Self-Test: Reading Substitutions in a Nanobody Against a PsbP C-Terminal Domain-Containing Protein

The target is a PsbP C-terminal domain-containing protein from an unclassified Elusimicrobiota.
Target sequence: MNGNEQLEGTLYTNLAFKFSIRFPEGWKVKDGDGENVVKHAFGPTRGAMNVSIAHPDEERLRALGPDSLEEALNLLMESSVHSLVLQLAGEVVSQSLGVVNGMPAAYCQVNAVHLDHATGRTPMVFQQILCYKHGLIYMVTAAVRAEDMKFFDAAIKESFASFTVSD
Starting nanobody, the first parent sequence, numbered straight along the chain: QVQLQESGGGLVQAGGSLRLSCAASGRTDLEHEMGWFRQAPGKEREFVAAIDLLLGLTNYADSVKGRFTISRDNAKNTVYLQMNSLKPEDTAVYYCAAGFVPGKTGEYDYWGQGTQVTVSS

Modelled complex:
């Protein structure tokens, strides 16, 4: 772990991207291994959560002409949701705006099916929050089996609520 | 209001490479996504690759992952499909598309005329 990152239990701090998040207790925190993925946490039974960073095309965002941060968040979430739907062959359940630790944020839920040739089809629930700060897009994505939602819902909500981007 | 022009198709031997281009003109500043689809004789048109123009996120059909790469050149309003390790099964007419309908995957507002790709054994 380099000098820009700190991990204490499941509390992860990234000083370079100026964010922190507490992953669910007992989940194993690992380095990101995908495009733009900074950090992952893995729980039991296919539970996962990650933080990803993207750089938006600022000229295109300006051309679309949002009048407010909320309007910009809607545009950015539309792009993120569509990519998530394509990646997962999923279906959008909900999409909304809200607040995370005083930051305006967008939220979505996408349902999908994980296919594994050994175990078959597993219905999954994906939840994502998206924040725009420092010219960066922060995406926090959680995934659990649909049958485990009642079990993990609170821990995932607490983790999302812990997400902070410092000034 | 968007017009799409494909180029770069042709005949190539299996294992070879081709690069397709799609030049977009008109009111392209409002488009959310561009992508590639293909249709082989007797088959339904299928998704190949897409790039989100706002965040730069890319997506691929399973059949082409690791072999095809979608990219863009914003200065020229052009999207590319680099096709490597080509197989006879990749033989199809390739279509460029832009301006998707939110919530309706595979429904794009604008389509090009298509370019033939033929991969021989």
């Amino acid at each position: 772990m380099n000098g820009n990152e700190q991990l204490e239990g499941t509390l992860y701090t990234n000083l370079a991207f100026k964010f922190s998040i507490r992953f669910p207790e007992g989940w194993k925190v690992k380095d990101g291994d995908g495009e733009n993925v900074v950090k992952h946490a893995f729980g039991p039974t296919r539970g996962a959560m990650n933080v990803s960073i993207a750089h938006p095309d600022e000229e295109r965002l300006r051309a679309l002409g949002p009048d407010s941060l909320e309007e910009a968040l809607n545009l950015l979430m539309e792009s993120s949701v569509h990519s998530l739907v394509l990646q997962l062959a999923g279906e959008v359940v909900s999409q909304s705006l809200g607040v995370v630790n005083g930051m305006p944020a967008a939220y979505c839920q996408v349902n999908a099916v994980h296919l594994d040739h050994a175990t078959g089809r597993t219905p999954m629930v994906f939840q994502q929050i998206l924040c725009y700060k420092h010219g960066l897009i922060y995406m926090v994505t959680a995934a659990v089996r649909a049958e485990d939602m009642k079990f993990f819902d609170a821990a995932i909500k607490e983790s999302f609520a812990s997400f902070t981007v410092s000034d | 209001q968007v017009q799409l022009q494909e180029s770069g198709g042709g005949l190539v031997q299996a294992g070879g490479s081709l690069r397709l281009s799609c030049a977009a003109s008109g009111r392209t500043d409002l488009e959310h996504e561009m992508g590639w689809f293909r249709q082989a004789p007797g088959k339904e048109r299928e998704f190949v690759a897409a790039i989100d123009l706002l965040l730069g996120l890319t997506n691929y059909a399973d059949s082409v992952k690791g072999r095809f790469t979608i990219s863009r050149d914003n200065a020229k309003n052009t999207v590319y499909l680099q096709m490597n390790s080509l197989k006879p099964e990749d033989t199809a007419v390739y279509y460029c598309a832009a301006g998707f309908v939110p919530g309706k995957t595979g429904e794009y507002d604008y389509w090009g005329q298509g370019t033939q790709v033929t991969v021989s054994s």
Every structure and every outcome described here is a computer prediction, not a laboratory measurement.

Q: The first variant carries T105A/Y108F, both in the binder's CDR3. How does it compare with the parent sequence?

A: The pair is predicted to be advantageous, and both substitutions are carried forward. In the parent, T105 only grazes the target's L86 and Y108 only grazes H82. A105 now packs against H82 and V85, while F108 makes light contact with L86; F100 loses its packing on H82. Less polar side chains probably suit V85 and L86 better, though the pair doesn't show which substitution matters more.

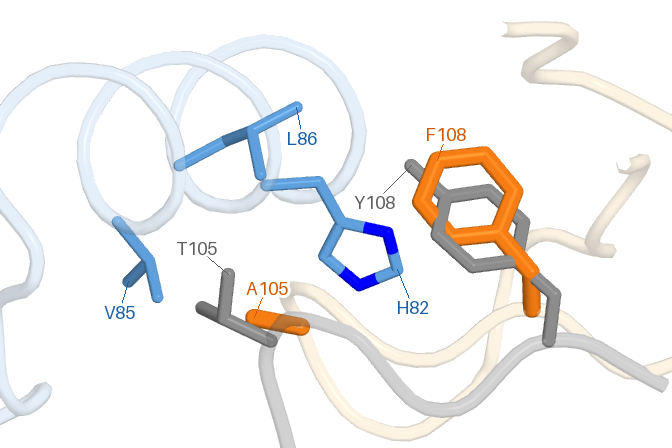
Close-up of T105A/Y108F, with the old binder laid onto the new pose: old side chains gray, new ones orange, and target residues H82, V85 and L86 blue. The close-ups each come from a single predicted structure, whose polar contacts are dashed; the discussion ignores those that don't recur across predictions.

Q: Next comes L53K/L57F, two substitutions in CDR2. What happens?

A: The modelled interface deteriorates sharply, and the parent sequence stays as it was. There, L53 packs on the target's R60, and L57 on S83 and M139. The variant's placement is too uncertain for new contacts to be read. Lysine would bring a positive charge towards the positive R60, a likely handicap, but the two substitutions can't be separated.

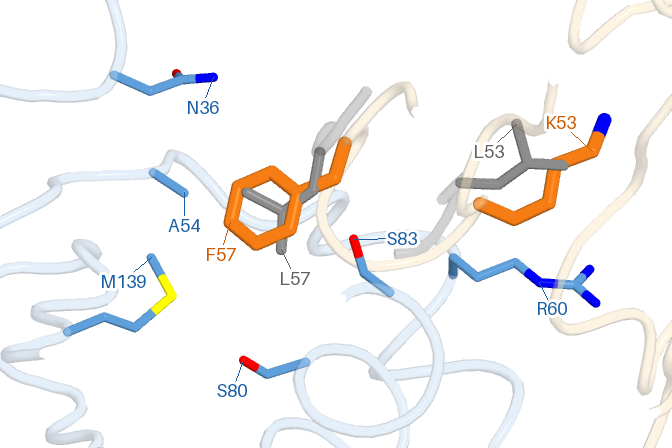
Close-up of L53K/L57F with target residues N36, A54, R60, S80, S83 and M139.

Q: L54, also in CDR2, is replaced alone: L54F. Does a larger hydrophobic side chain serve here?

A: This substitution is predicted to be very damaging, so leucine remains. L54 packs among the target's R60, L61, L75, L76 and S79, and its backbone hydrogen-bonds with the backbone of D57. With phenylalanine, the model finds no reliable placement. Both residues are hydrophobic, so the added size is the likelier problem.

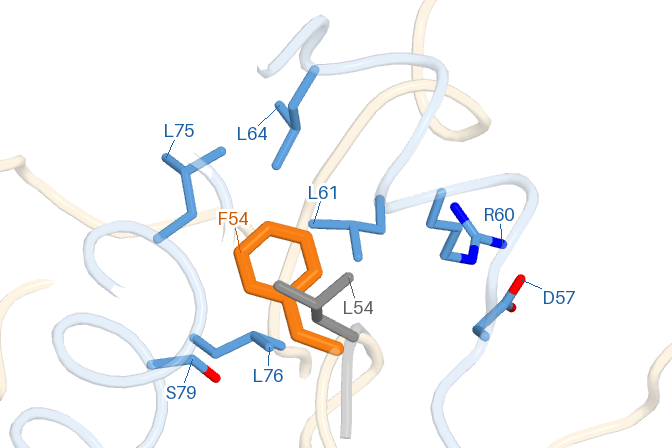
Close-up of L54F with target residues D57, R60, L61, L64, L75, L76 and S79.

Q: The same exchange is made one position along, L55F. What is the prediction?

A: It ranks far lower than the parent sequence, which is kept. L55 packs on the target's P56, L76, S79, S80 and I137, a mixed surface of hydrophobic residues and small serines. Again the variant has no dependable pose. Phenylalanine is probably too large for the space that leucine fills.

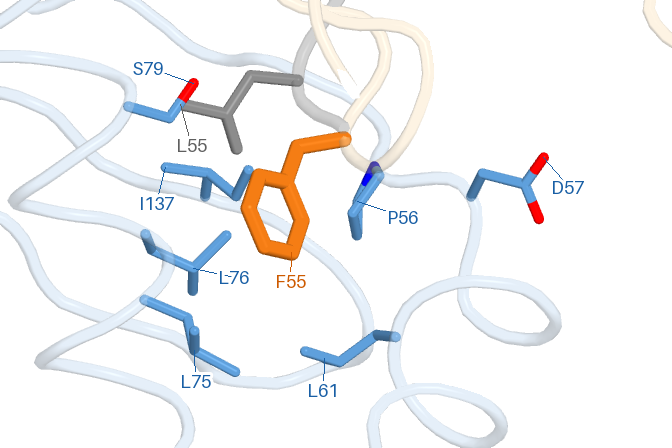
Close-up of L55F with target residues P56, D57, L61, L75, L76, S79 and I137.

Q: What if residue 55 becomes smaller instead, with L55V?

A: The substitution is predicted to be tolerated, with almost no change in rank, and the parent sequence keeps its leucine. V55 still packs on L76, S79 and I137 but gives up P56 and S80. Elsewhere, F100 gains packing on H82 and A105 on V81, while L57 loses S83. A slightly smaller hydrophobic side chain apparently preserves enough of the contact.

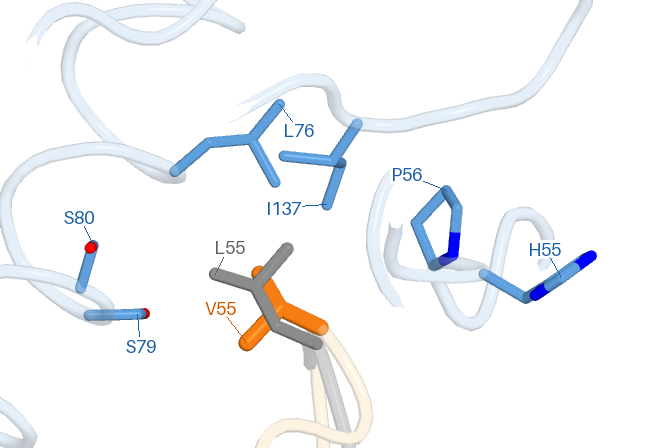
Close-up of L55V with target residues H55, P56, L76, S79, S80 and I137.

Q: Two CDR3 substitutions follow, K104R/G106E. Where does this variant rank?

A: It ranks lower, and neither substitution is kept. In the parent, K104 lightly touches the target's H82, and G106 lies lightly against V85 and L86. The variant's pose is not trustworthy enough to show what replaces them. Glutamate's charge would be a poor match for V85 and L86, which may contribute, but K104R changes at the same time.

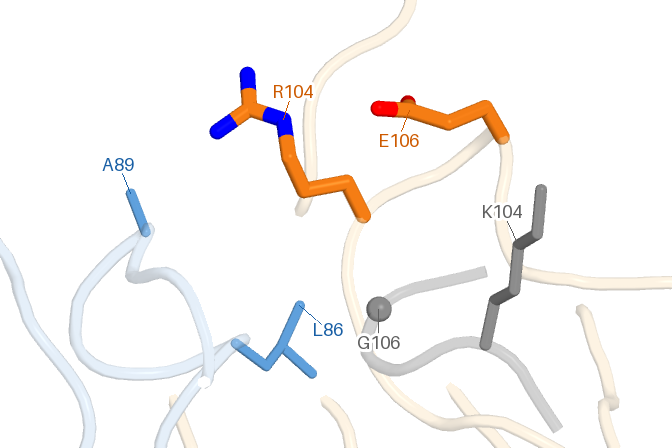
Close-up of K104R/G106E, with the variant laid onto the earlier design's pose and target residues L86 and A89 shown.

Q: G103L places a hydrophobic side chain in CDR3. Is there an effect?

A: The substitution is predicted to be harmless, essentially level with the parent sequence, which retains G103. The glycine's backbone hydrogen bond to the target's H82 disappears, but L103 packs on that same histidine. F108 also gains packing on H82, while A105 loses it and L57 loses S83. The gains and losses plausibly offset one another.

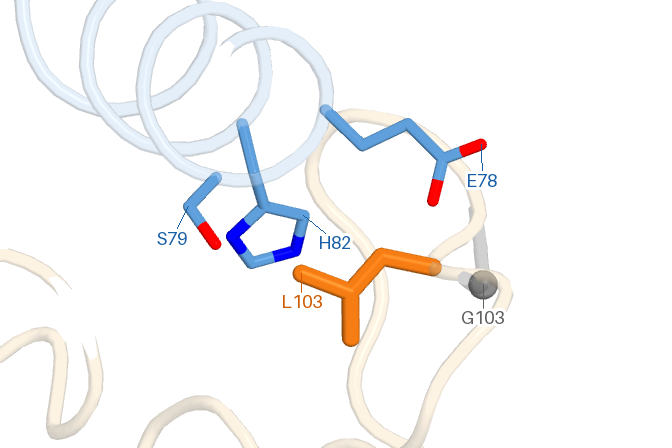
Close-up of G103L with target residues E78, S79 and H82.

Q: P102S exchanges a proline in CDR3 for a small polar residue. What does the model say?

A: It is predicted to be helpful, and S102 joins the parent sequence. The contacts don't explain why: P102 merely brushes the target's E78, and S102 has no steady contact with the target at all.

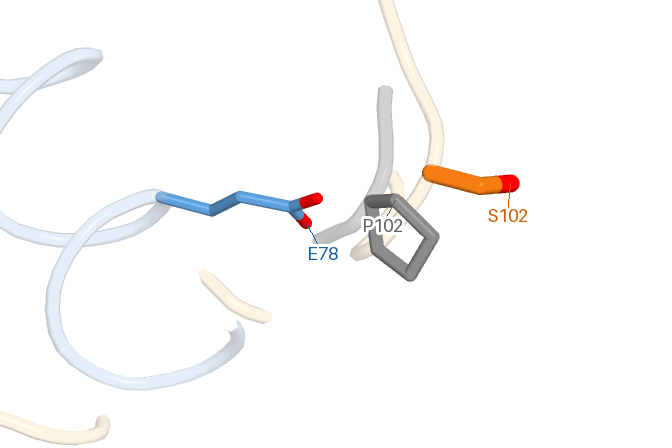
Close-up of P102S with target residue E78.

Q: Three substitutions now arrive together: E33A in CDR1, G56N in CDR2 and G99A in CDR3. How does the variant fare?

A: The modelled interface improves, and all three are carried forward. E33 had light contact with the target's H82 and L86; A33 keeps only a light touch on H82. N56 gains a hydrogen bond to the backbone of H55, and A99 packs on H82. G106 and E107 gain backbone hydrogen bonds to H82, where F108 now packs too. Against this, H32 loses its hydrogen bond to H82, N59 its bond to the backbone of S83, and L57 its packing on S83. New polar and packing contacts probably help, but no single substitution can claim the credit.

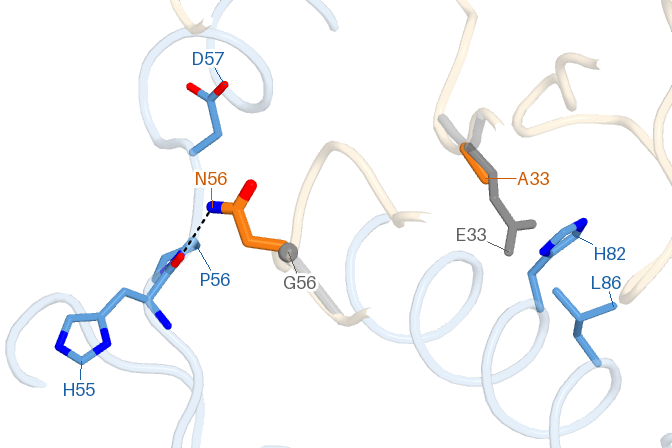
Close-up of E33A/G56N with target residues H55, P56, D57, H82 and L86.

Q: The next variant combines E31T in CDR1 with G106D/F108Y in CDR3. What is its predicted effect?

A: The combination is predicted to destabilize the complex strongly, and the parent sequence is unchanged. T31 keeps the backbone hydrogen bond that E31 makes to the target's R60. D106 loses G106's backbone bond to H82 and only skims H82 and V85. Y108 still packs on H82 but no longer on L86. E107 loses its backbone bond to H82, and A99 and A105 lose packing, although N59 gains S83 and L86. Extra charge and polarity near V85 and L86 are a plausible cause, with the shares unresolved.

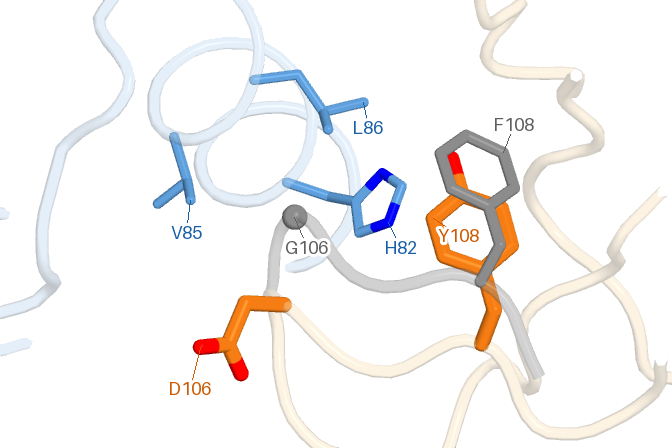
Close-up of G106D/F108Y with target residues H82, V85 and L86.

Q: T28N in CDR1 is paired with L55P in CDR2. Is the pair accepted?

A: No: it ranks far below the parent sequence, which is retained. T28 makes a backbone hydrogen bond to the target's R60, and L55 packs on S79, S80 and I137. The variant yields no pose firm enough to interpret. Proline is more rigid than leucine and may disturb the loop, but T28N could also contribute.

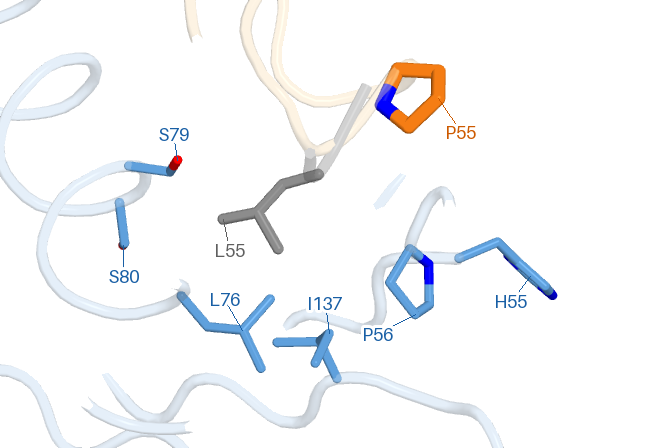
Close-up of L55P, with the variant laid onto the earlier design's pose and target residues H55, P56, L76, S79, S80 and I137 shown.

Q: E31I, in CDR1, swaps an acidic side chain for a hydrophobic one near the target's R60. Which way does it go?

A: The substitution is predicted to stabilize the complex, and I31 enters the parent sequence. The contacts give no clear reason. The hydrogen bond to R60 comes from the backbone of residue 31 and survives the exchange, while G106 actually loses its backbone bond to H82. On charge alone, glutamate might have seemed the better neighbor for arginine.

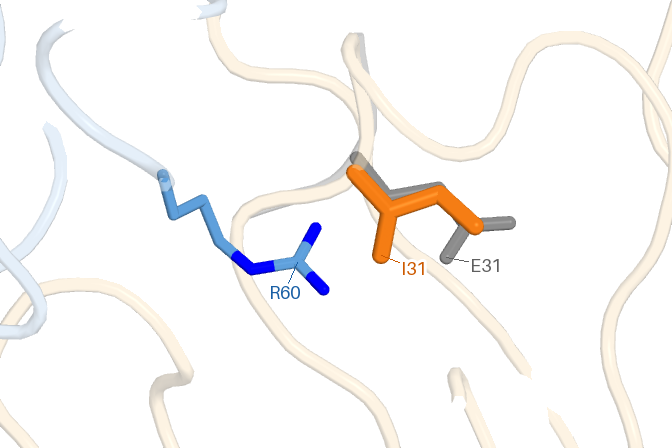
Close-up of E31I with target residue R60.

Q: D29N in CDR1 is joined by A99Y/G106I in CDR3. What follows?

A: The modelled interface deteriorates badly, and none of the three is kept. D29 lightly touches the target's L64, whereas N29 touches R60. Y99 still packs on H82, as A99 did, and I106 packs on V85, where G106 had only light contacts with H82, V85 and L86. Yet L54 loses packing on L64 and S79, and E107 loses its backbone hydrogen bond to H82. The bulk added to CDR3 may cost more than its new contact returns, though the variant doesn't isolate it.

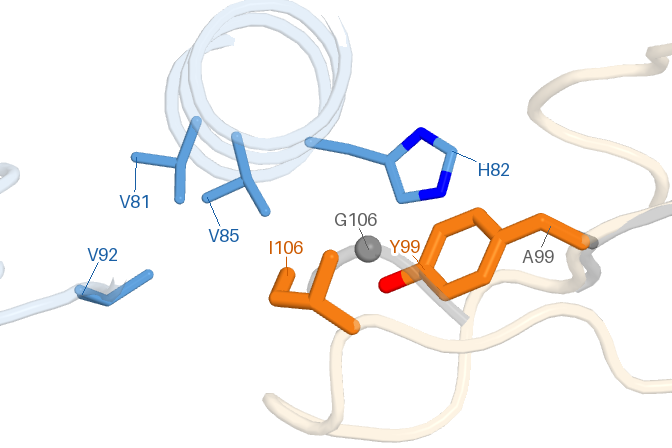
Close-up of A99Y/G106I, with the old binder laid onto the new pose and target residues V81, H82, V85 and V92 shown.

Q: D52N, in CDR2, replaces an acid with its neutral amide. What is the outcome?

A: It ranks higher, and N52 is carried forward. D52 hydrogen-bonds to the target's S79 and packs on it. N52 hydrogen-bonds to S79, including its backbone, and also to S83. V101 gains packing on E78, while L54 loses S79. An amide can both give and accept hydrogen bonds, which probably suits these serines.

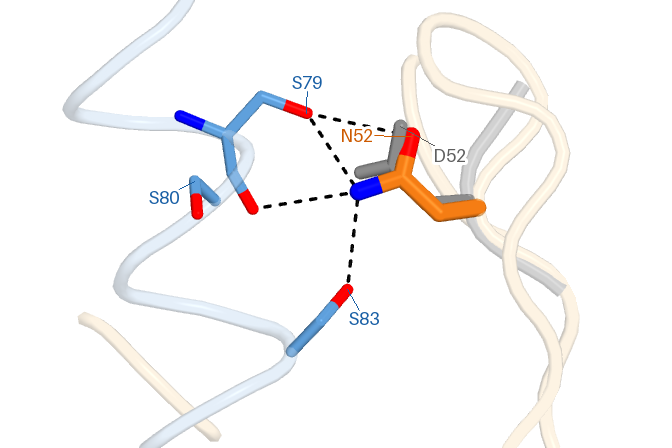
Close-up of D52N with target residues S79, S80 and S83.

Q: Residue 55 in CDR2 changes again, this time by L55D. Can it carry a charge?

A: The substitution is predicted to be harmful, and L55 stays. The leucine packs on the target's S79, S80 and I137; D55 has only slight contact with A54, H55, P56 and I137. N56 also loses its hydrogen bond to the backbone of H55, though L57 gains packing on A54. A charged side chain is likely a poor substitute for leucine beside I137.

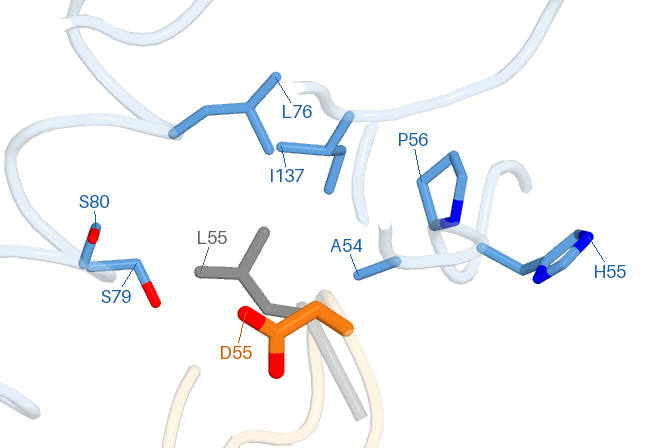
Close-up of L55D with target residues A54, H55, P56, L76, S79, S80 and I137.

Q: H32S in CDR1 is combined with G106H in CDR3. How does the variant compare?

A: It is predicted to be damaging, so the parent sequence is untouched. H32 hydrogen-bonds to the target's S79 and packs on S79 and H82; S32 has no lasting contact. H106 packs on V85, and N59 and Y60 both gain contacts with Q87, but A99 loses H82. Serine is probably too small to replace the histidine's contacts, although G106H may share the blame.

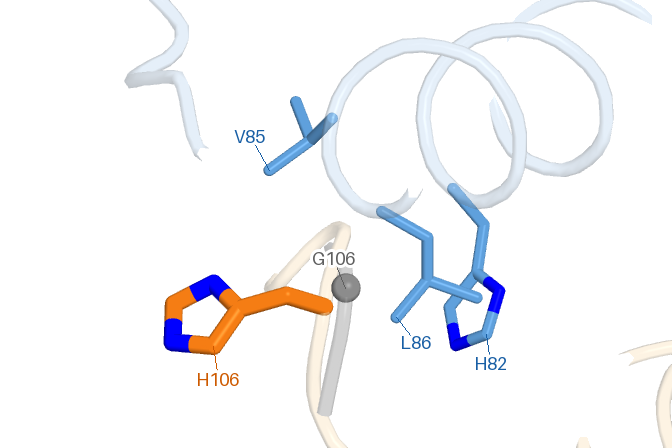
Close-up of G106H with target residues H82, V85 and L86.

Q: I31T tests a smaller, more polar residue in CDR1. Does the rank move?

A: Hardly: the substitution is predicted to be tolerated, and I31 remains in the parent sequence. Both residues make the same backbone hydrogen bond to the target's R60, which fits the idea that the side chain matters little between these two.

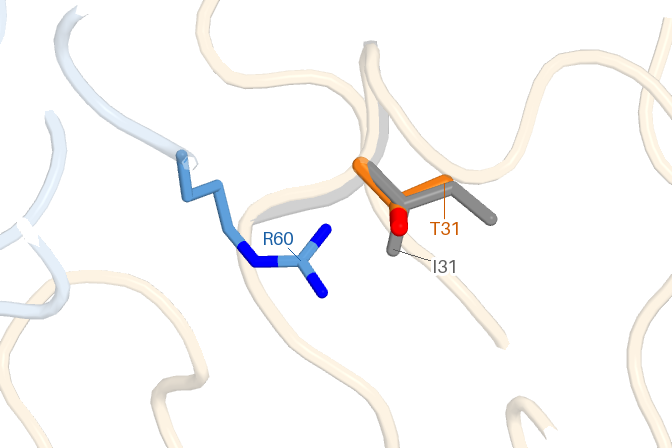
Close-up of I31T with target residue R60.

Q: Finally, A33G trims the side chain at residue 33 in CDR1. What is predicted?

A: The change is neutral, and A33 is retained. A33 touches the target's H82 only lightly, and G33 has no steady contact. G106 gains a backbone hydrogen bond to H82, while L54 loses L64, L55 loses I137 and A99 loses H82. So small a side chain probably has little to contribute directly.

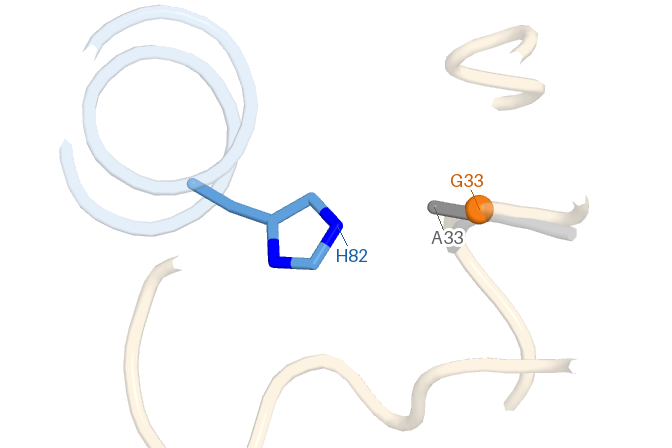
Close-up of A33G with target residue H82.

The best design overall is therefore the parent sequence that emerged from D52N. It carries E31I/E33A/D52N/G56N/G99A/P102S/T105A/Y108F and is predicted to rank far above the starting nanobody.
Final sequence: QVQLQESGGGLVQAGGSLRLSCAASGRTDLIHAMGWFRQAPGKEREFVAAINLLLNLTNYADSVKGRFTISRDNAKNTVYLQMNSLKPEDTAVYYCAAAFVSGKAGEFDYWGQGTQVTVSS

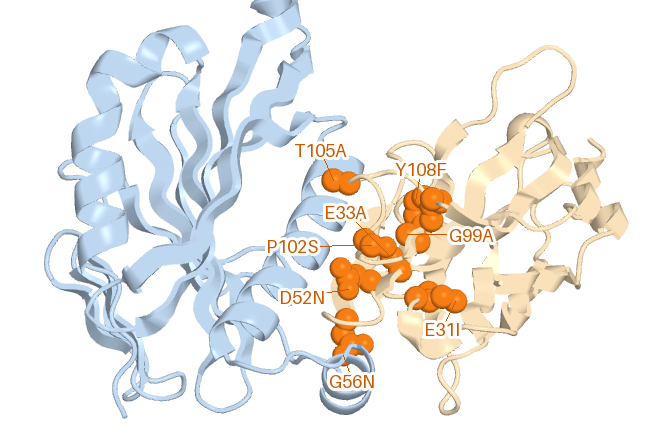
The whole final complex, with the target pale blue, the binder pale orange, and the side chains that differ from the start shown as orange spheres.

What does this target want from a binder? The predictions favor leucine at CDR2 positions 54 and 55, facing the target's R60, L61, L64 and L76 and its S79, S80 and I137 respectively. Phenylalanine fails at both; at 55, valine is tolerated and aspartate is harmful. L53 and L57 are best left alone, though they were only changed together. Position 52 favors a neutral hydrogen-bonding asparagine for S79 and S83, and N56 may help by bonding to the backbone of H55.

In CDR1, the backbones of residues 28 and 31 hold R60. Isoleucine or threonine serves at 31, with isoleucine predicted to be better than glutamate for reasons the contacts leave open. H32 appears worth keeping for S79 and H82, while 33 accepts alanine or glycine. In CDR3, small A99 and A105 and aromatic F108 fit the surface around H82, V85 and L86, though their benefits were never isolated. G106 is safest unchanged: glutamate, aspartate, isoleucine and histidine all appear in lower-ranking variants, but always with other substitutions. Above all, the predictions advise against oversized side chains at 54 and 55, and against charge at 55.